The binder covers a patch of a HicB family protein from Bacillota, possibly a single domain of it, where a helical face lies beside strands and loops. The patch mixes hydrophobic side chains with charged ones. The binder is a nanobody, numbered sequentially along its chain rather than by an antibody scheme.

Target: MKLSYYAVFQYDSDGICISFPDVPPALTCADNEPDGMKYAEEALELALHGMPVDEVPQASSAGQIAVSENQKLFLITAQLEERNGKLFGKNVVEL

Starting nanobody: QVQLVESGGGLVQPGRSLRLSCAASGYSGPFAYMAWYRQAPGKQRELVASIHFLGSTKYADSVKGRFTISRDNGKNTVYLQMNSLKPEDTAVYYCNVNSPFYWGQGTQVTVSS

Structure prediction before any mutation:
Amino acid sequence: MKLSYYAVFQYDSDGICISFPDVPPALTCADNEPDGMKYAEEALELALHGMPVDEVPQASSAGQIAVSENQKLFLITAQLEERNGKLFGKNVVEL
Amino acid sequence: QVQLVESGGGLVQPGRSLRLSCAASGYSGPFAYMAWYRQAPGKQRELVASIHFLGSTKYADSVKGRFTISRDNGKNTVYLQMNSLKPEDTAVYYCNVNSPFYWGQGTQVTVSS
């Protein structure tokens, strides 16, 4: 199943800090936007892995997320499987 | 609460090696981002190396080819292998996870004759 959430990319002088308002454990960093997109998906998959399906957070719309001048929103989609009522991240399991 | 415990620092002669370790506890899952930073007296803290959960790495230009970052996701531990140490590598080395949120207390590395 595909699960999508907005990530907040915060641009500082030494890189990009990435967080998910709806998925607080999903946190990472990148040096540029292309890497940020890749790492944000990894962090989202990692945070959702093992979560019971009925505990999956509802996604906010872009209009529900306040951003500062040094922030951008990106919609990030993770692909997870459902097994026995829980989410499984394929890449998390293989590590 | 997340706790980070660094080890492996010390005083060594130029050209020698050290291996830093940082074990994370108080968090139920692996971290997406783990890194080593360093700060020399009178200088700003700088990124030395970082590693993402799926293995992508980044290095400061000054340490490329000499330092290697790695992680053990099963132990929630990040390592820094430091070879061919130089006096300019002298600093307090800090473990960081999910920057800027969680930092260790730091471990001193001194490279001197």

Every structure and every change in binding here is computed, not measured. Each candidate makes substitutions in the nanobody and is compared with the best design so far.

## Candidate 1

Q: Asn98 in CDR3 rests on target Leu27, and Ser99 grazes target Cys17 and Cys29. Is the Asn98→Ser + Ser99→Arg variant predicted to bind worse?

A: Yes, far worse. No reliable binding pose emerges, so any explanation is inference. Serine may cover Leu27 poorly, or arginine's charge may not suit the cysteines.

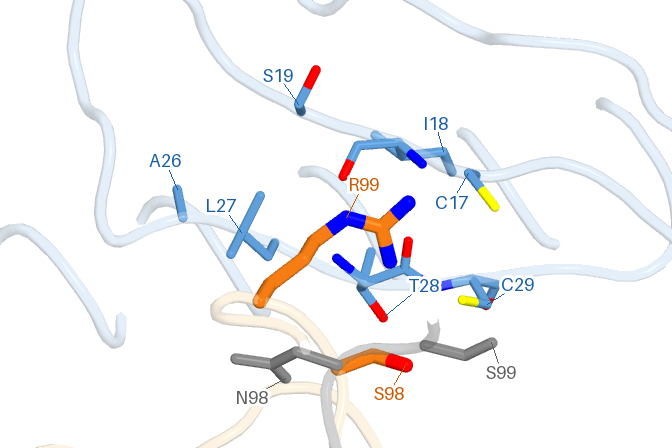
Asn98→Ser + Ser99→Arg overlaid on the earlier pose near target Cys17, Leu27 and Cys29, with old side chains gray, new ones orange and target residues blue. Here and below, any dashes link polar atoms that lie close in one sampled model; the text follows the consensus of the predictions, so the two can differ.

## Candidate 2

Q: Tyr27 in CDR1 brushes target Pro25, Lys58 in CDR2 forms a salt bridge with target Asp31, and Ser99 skims the target's cysteines. Would Tyr27→Gln + Lys58→Val + Ser99→Leu be a predicted upgrade?

A: No, a large downgrade, with no dependable pose. Valine cannot make the salt bridge, which is one plausible cost.

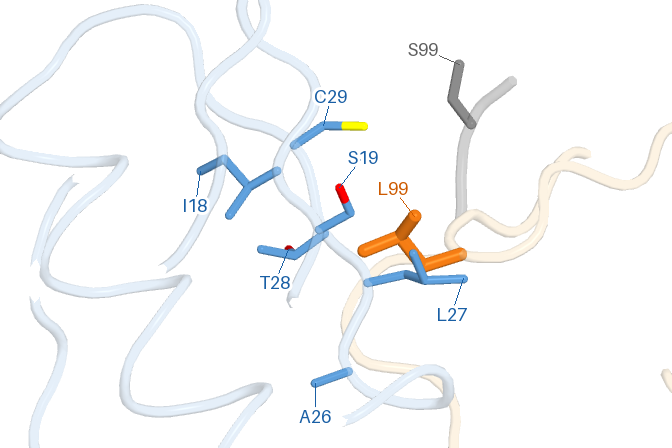
Ser99→Leu overlaid on the earlier pose near target Leu27, Thr28 and Cys29.

## Candidate 3

Q: Tyr33 in CDR1 lies against target Cys29. In CDR2, Phe53 touches target Leu46, Val92 and Leu95, and Leu54 touches target Glu42, Asn91 and Leu95. Good or bad for predicted binding: Tyr33→Ser + Phe53→Met + Leu54→Met?

A: Very bad, and the placement becomes uncertain. Two rings disappear at once, perhaps taking broad packing surfaces with them.

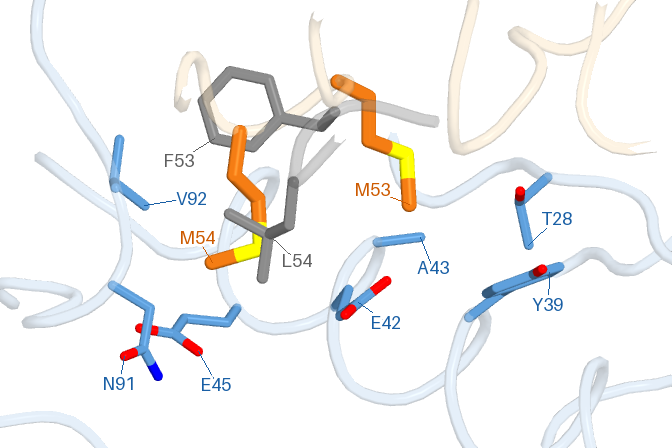
Phe53→Met + Leu54→Met near target Glu42, Asn91 and Val92.

## Candidate 4

Q: Ala32 in CDR1 meets target Ala43, Leu54 leans on target Glu42, and Ser56 hydrogen-bonds to target Lys38 and touches target Tyr39. Is Ala32→Gln + Leu54→Glu + Ser56→Ile expected to weaken binding?

A: Yes, greatly, leaving no trustworthy pose. Glutamine may crowd the helix, glutamate may repel Glu42, and isoleucine's side chain cannot hydrogen-bond.

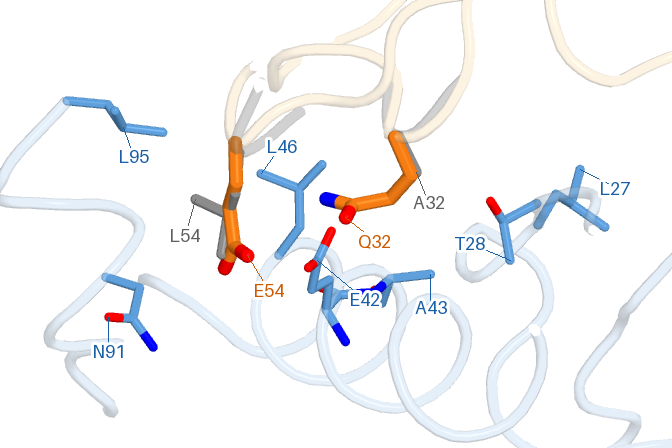
Ala32→Gln + Leu54→Glu overlaid on the earlier pose near target Glu42, Ala43 and Leu46.

## Candidate 5

Q: Tyr27, Leu54 and Ser56 contact target Pro25, Glu42 and Lys38, respectively. Suppose someone swaps in Tyr27→Arg + Leu54→Glu + Ser56→Asn. Is that a predicted upgrade?

A: No, a steep downgrade, without a settled pose. Glu54 again puts an acid beside an acid, though its effect is not isolated.

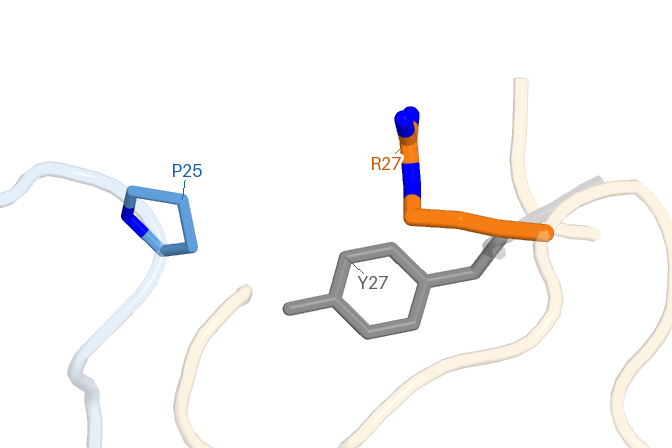
Tyr27→Arg overlaid on the earlier pose beside target Pro25.

## Candidate 6

Q: Tyr27 grazes target Pro25, Leu54 touches target Glu42, and Asn98 sits on target Leu27. Good or bad for modelled binding: Tyr27→His + Leu54→Asp + Asn98→Tyr?

A: Bad, by a wide margin, and the pose is unresolved. The shorter acid at 54 may also be repelled by Glu42. The starting nanobody remains the best design so far.

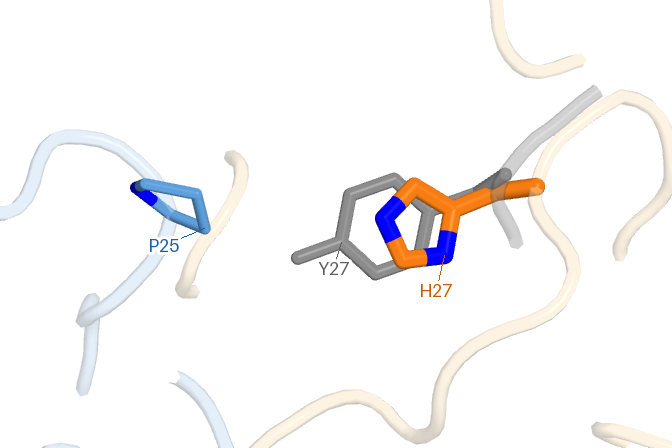
Tyr27→His overlaid on the earlier pose beside target Pro25.

## Candidate 7

Q: Tyr27 skims target Pro25, Phe53 sits among target Leu46, Val92 and Leu95, and Ser56 hydrogen-bonds to target Lys38. Is the Tyr27→Phe + Phe53→Tyr + Ser56→Asp variant predicted to bind worse?

A: No, better, and all three substitutions carry forward. Phe27 settles onto Pro25. Tyr53 keeps Leu46 and Val92, trades Leu95 for target Glu42, and hydrogen-bonds to the backbone of target Val93. Asp56 forms a salt bridge with Lys38 and a hydrogen bond with target Tyr39.

The binder's Leu54 backbone also bonds to Glu42, while its Pro30 leaves Leu46 and its His52 loses a bond to the target Cys29 backbone. The new polar pairings probably outweigh these losses.

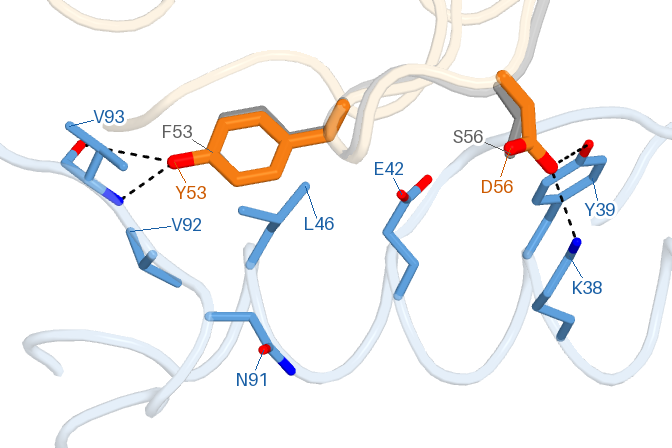
Phe53→Tyr + Ser56→Asp near target Lys38, Tyr39, Leu46 and Val93.

## Candidate 8

Q: Tyr33 rests on target Cys29, and Tyr53 bonds to the target Val93 backbone. Would Tyr33→Arg + Tyr53→Phe be an upgrade for predicted binding?

A: No, a major downgrade, with no credible pose. Phenylalanine lacks the bonding hydroxyl, but the starting design manages with it, so suspicion leans toward the charged Arg33.

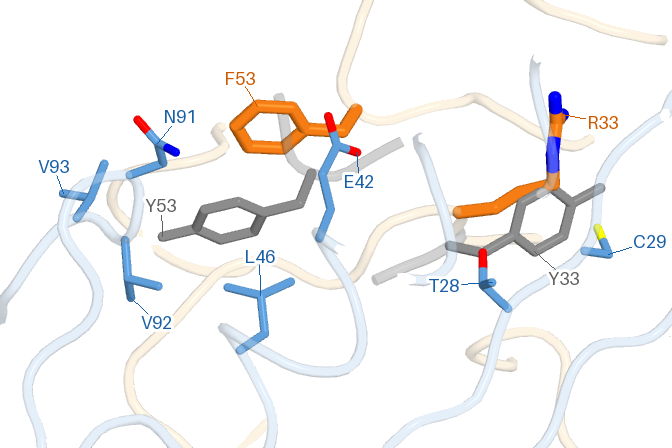
Tyr33→Arg + Tyr53→Phe near target Cys29, Leu46 and Val93.

## Candidate 9

Q: Phe31 in CDR1 brushes target Leu46, Asp56 holds target Lys38 and Tyr39, and Ser99 now grazes target Thr28. Good or bad for predicted binding: Phe31→His + Asp56→Tyr + Ser99→Asn?

A: Very bad, and no clear pose is found. Replacing the charge that pairs with Lys38 by a bulky ring is a likely contributor.

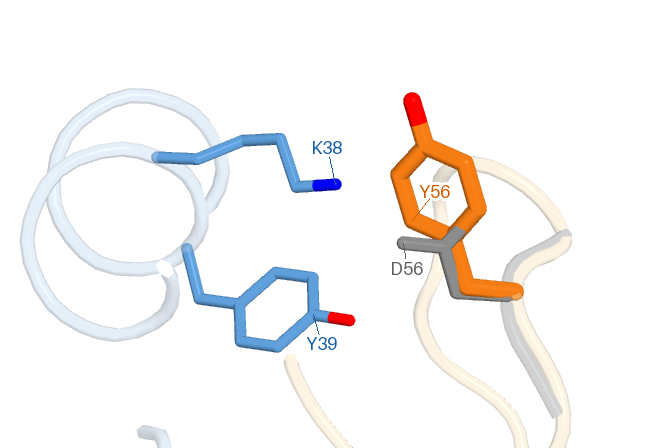
Asp56→Tyr overlaid on the earlier pose near target Lys38 and Tyr39.

## Candidate 10

Q: His52 in CDR2 lies against target Tyr39, Tyr53 against target Glu42, Leu46 and Val92, and Asn98 against target Leu27. Is His52→Lys + Tyr53→Ala + Asn98→Ser expected to bind worse?

A: Yes, much worse, with the placement in doubt. Alanine probably leaves a gap where Tyr53 sits, and lysine offers Tyr39 no ring.

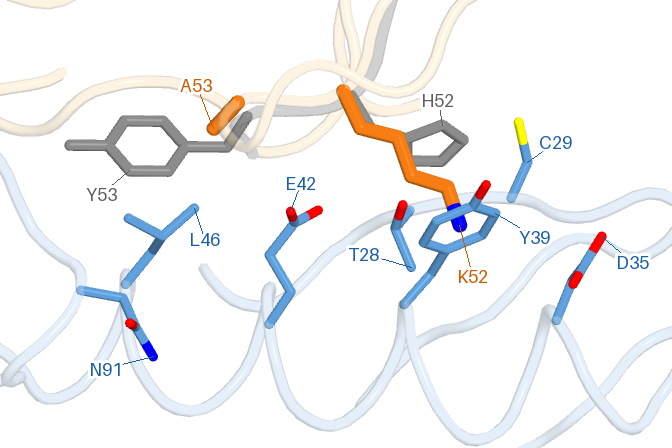
His52→Lys + Tyr53→Ala overlaid on the earlier pose near target Tyr39, Glu42 and Leu46.

## Candidate 11

Q: His52 touches target Tyr39, and Ser99 only just reaches target Thr28. Suppose someone swaps in His52→Tyr + Ser99→Tyr. Is that a predicted upgrade?

A: Yes, an upgrade, and both are kept. Tyr52 stays against Tyr39 and restores the hydrogen bond to the target Cys29 backbone. Tyr99 covers target Cys17 and Cys29 and hydrogen-bonds to target Asp14. The binder's Pro30 also returns to target Leu46. Both sites seem to suit a ring with a polar tip, though the credit cannot be divided.

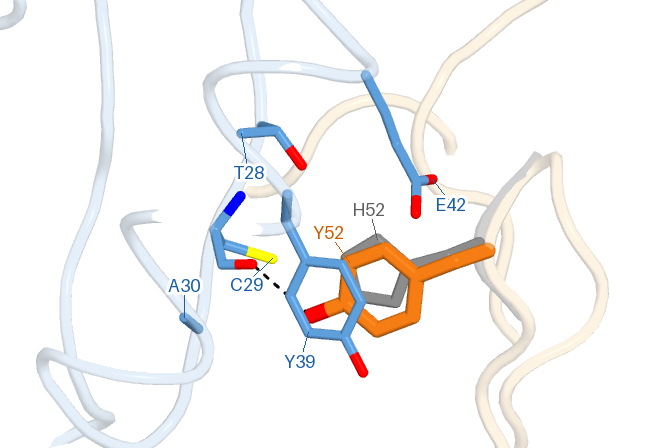
His52→Tyr near target Thr28, Cys29 and Tyr39.

## Candidate 12

Q: Gly29 in CDR1 makes no lasting contact, Leu54 touches target Glu42 and Asn91, and Phe101 in CDR3 rests on target Leu27. Good or bad for modelled binding: Gly29→Thr + Leu54→Ser + Phe101→Tyr?

A: Good, and this becomes the best design so far. Thr29 lightly brushes target Pro25, Leu46, Ala47 and Leu95, and the binder's Pro30 gains Leu95. Ser54 gives up leucine's packing but keeps the backbone bond to Glu42, while Tyr101 stays on Leu27. A snugger CDR1 may help, but the contacts do not clearly explain the gain.

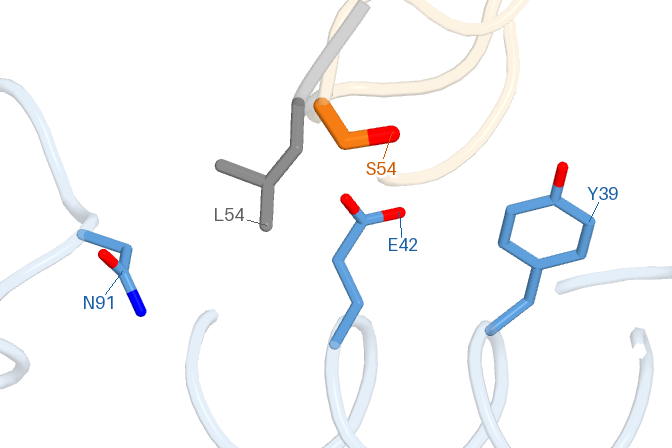
Leu54→Ser near target Tyr39, Glu42 and Asn91.

## Candidate 13

Q: Pro30 touches target Leu46 and Leu95, Tyr33 touches target Cys29, and Tyr52 engages target Cys29 and Tyr39. Is the Pro30→Arg + Tyr33→Phe + Tyr52→Glu variant predicted to bind worse?

A: Yes, far worse, with no convincing pose. Two charges land on largely nonpolar contacts, which may matter more than Tyr33's lost hydroxyl.

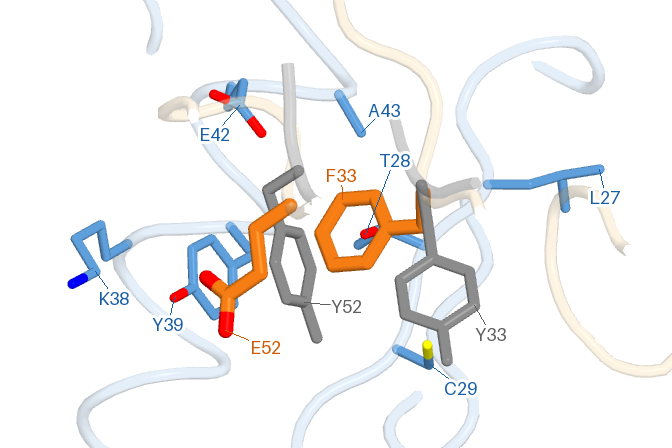
Tyr33→Phe + Tyr52→Glu overlaid on the earlier pose near target Cys29, Tyr39 and Glu42.

## Candidate 14

Q: Tyr52 bonds to the target Cys29 backbone, Lys58 pairs with target Asp31, and Pro100 in CDR3 sits on target Cys17. Would Tyr52→Ile + Lys58→Tyr + Pro100→Tyr be a predicted upgrade?

A: No, a large downgrade, and the pose is unreliable. The side chains behind a hydrogen bond and a salt bridge go, and losing proline may loosen the loop.

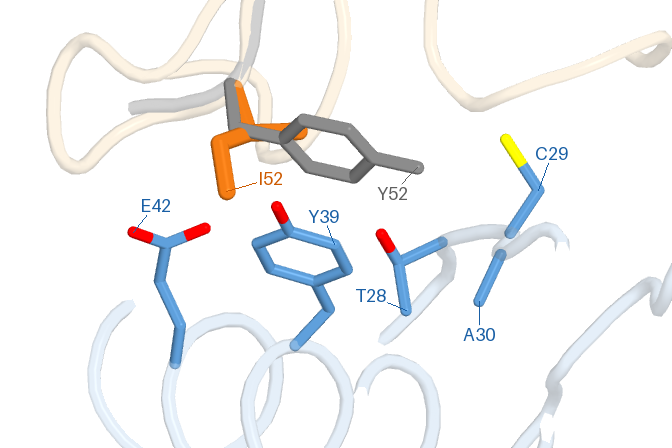
Tyr52→Ile overlaid on the earlier pose near target Cys29 and Tyr39.

## Candidate 15

Q: Ser54's backbone bonds to target Glu42, Tyr99 holds target Asp14 and Cys17, and Tyr101 covers target Leu27. Good or bad for predicted binding: Ser54→Thr + Tyr99→Leu + Tyr101→Phe?

A: Very bad. Thr54 keeps the backbone bond, but Leu99 makes no lasting contact and Phe101 only skims Leu27. The loss therefore seems to lie in CDR3, where leucine lacks Tyr99's reach and hydroxyl.

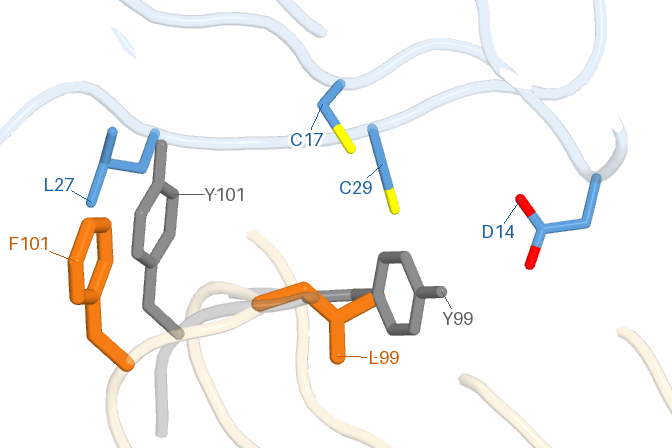
Tyr99→Leu + Tyr101→Phe near target Asp14, Cys17 and Leu27.

## Candidate 16

Q: Tyr33 rests on target Cys29, and Ser54 bonds to target Glu42 through its backbone. Is Tyr33→Asn + Ser54→Pro expected to weaken binding?

A: Yes, sharply, leaving no firm pose. Proline has no backbone NH to offer Glu42, and asparagine probably covers Cys29 less well.

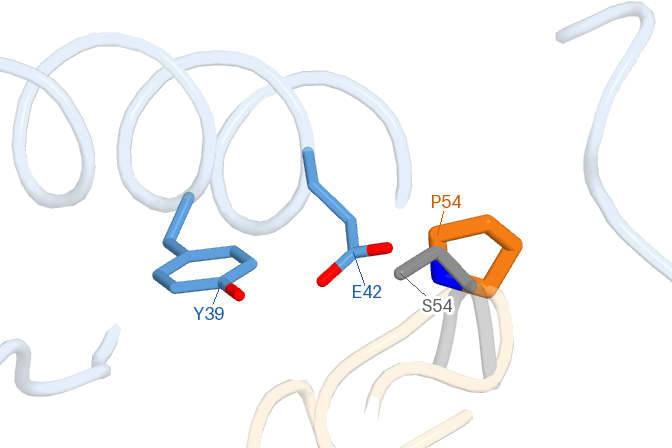
Ser54→Pro overlaid on the earlier pose near target Tyr39 and Glu42.

## What this target wants

The best design overall is candidate 12, which includes the substitutions from candidates 7 and 11. It has a confidently modelled interface and is predicted to bind far better than the start.

Final nanobody: QVQLVESGGGLVQPGRSLRLSCAASGFSTPFAYMAWYRQAPGKQRELVASIYYSGDTKYADSVKGRFTISRDNGKNTVYLQMNSLKPEDTAVYYCNVNYPYYWGQGTQVTVSS

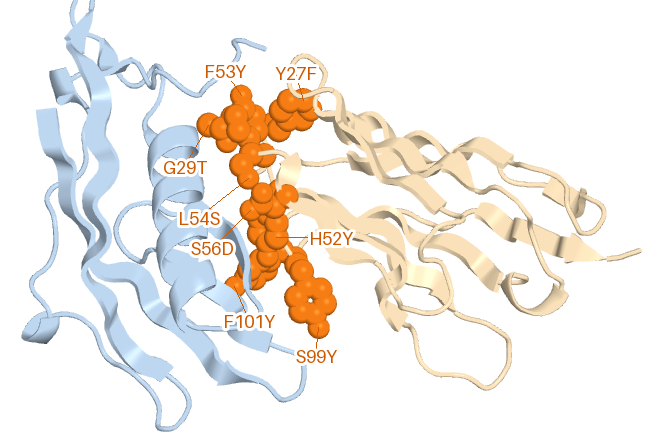
The final complex, with the target pale blue, the binder pale orange and side chains that differ from the start as orange spheres.

Substitutions always come in groups, so preferences at single positions are inferences. The predictions favor tyrosines that both pack and hydrogen-bond: binder Tyr52 to the target Cys29 backbone, Tyr53 to the target Val93 backbone, and Tyr99 to target Asp14. They also favor matched charges, with binder Asp56 facing target Lys38 and binder Lys58 facing target Asp31.

Close packing completes the modelled interface. Binder Pro30 and Ala32 fit target Leu46 and Ala43, Tyr33 covers target Cys29, Pro100 meets target Cys17, and Asn98 and Tyr101 share target Leu27. At binder position 54, a small neutral serine serves, with its backbone bonded to target Glu42.

The predictions argue against acids or proline at binder position 54, new charges at 30, 33 or 52, stripping the rings from 52, 53 or 99, and giving up either salt bridge.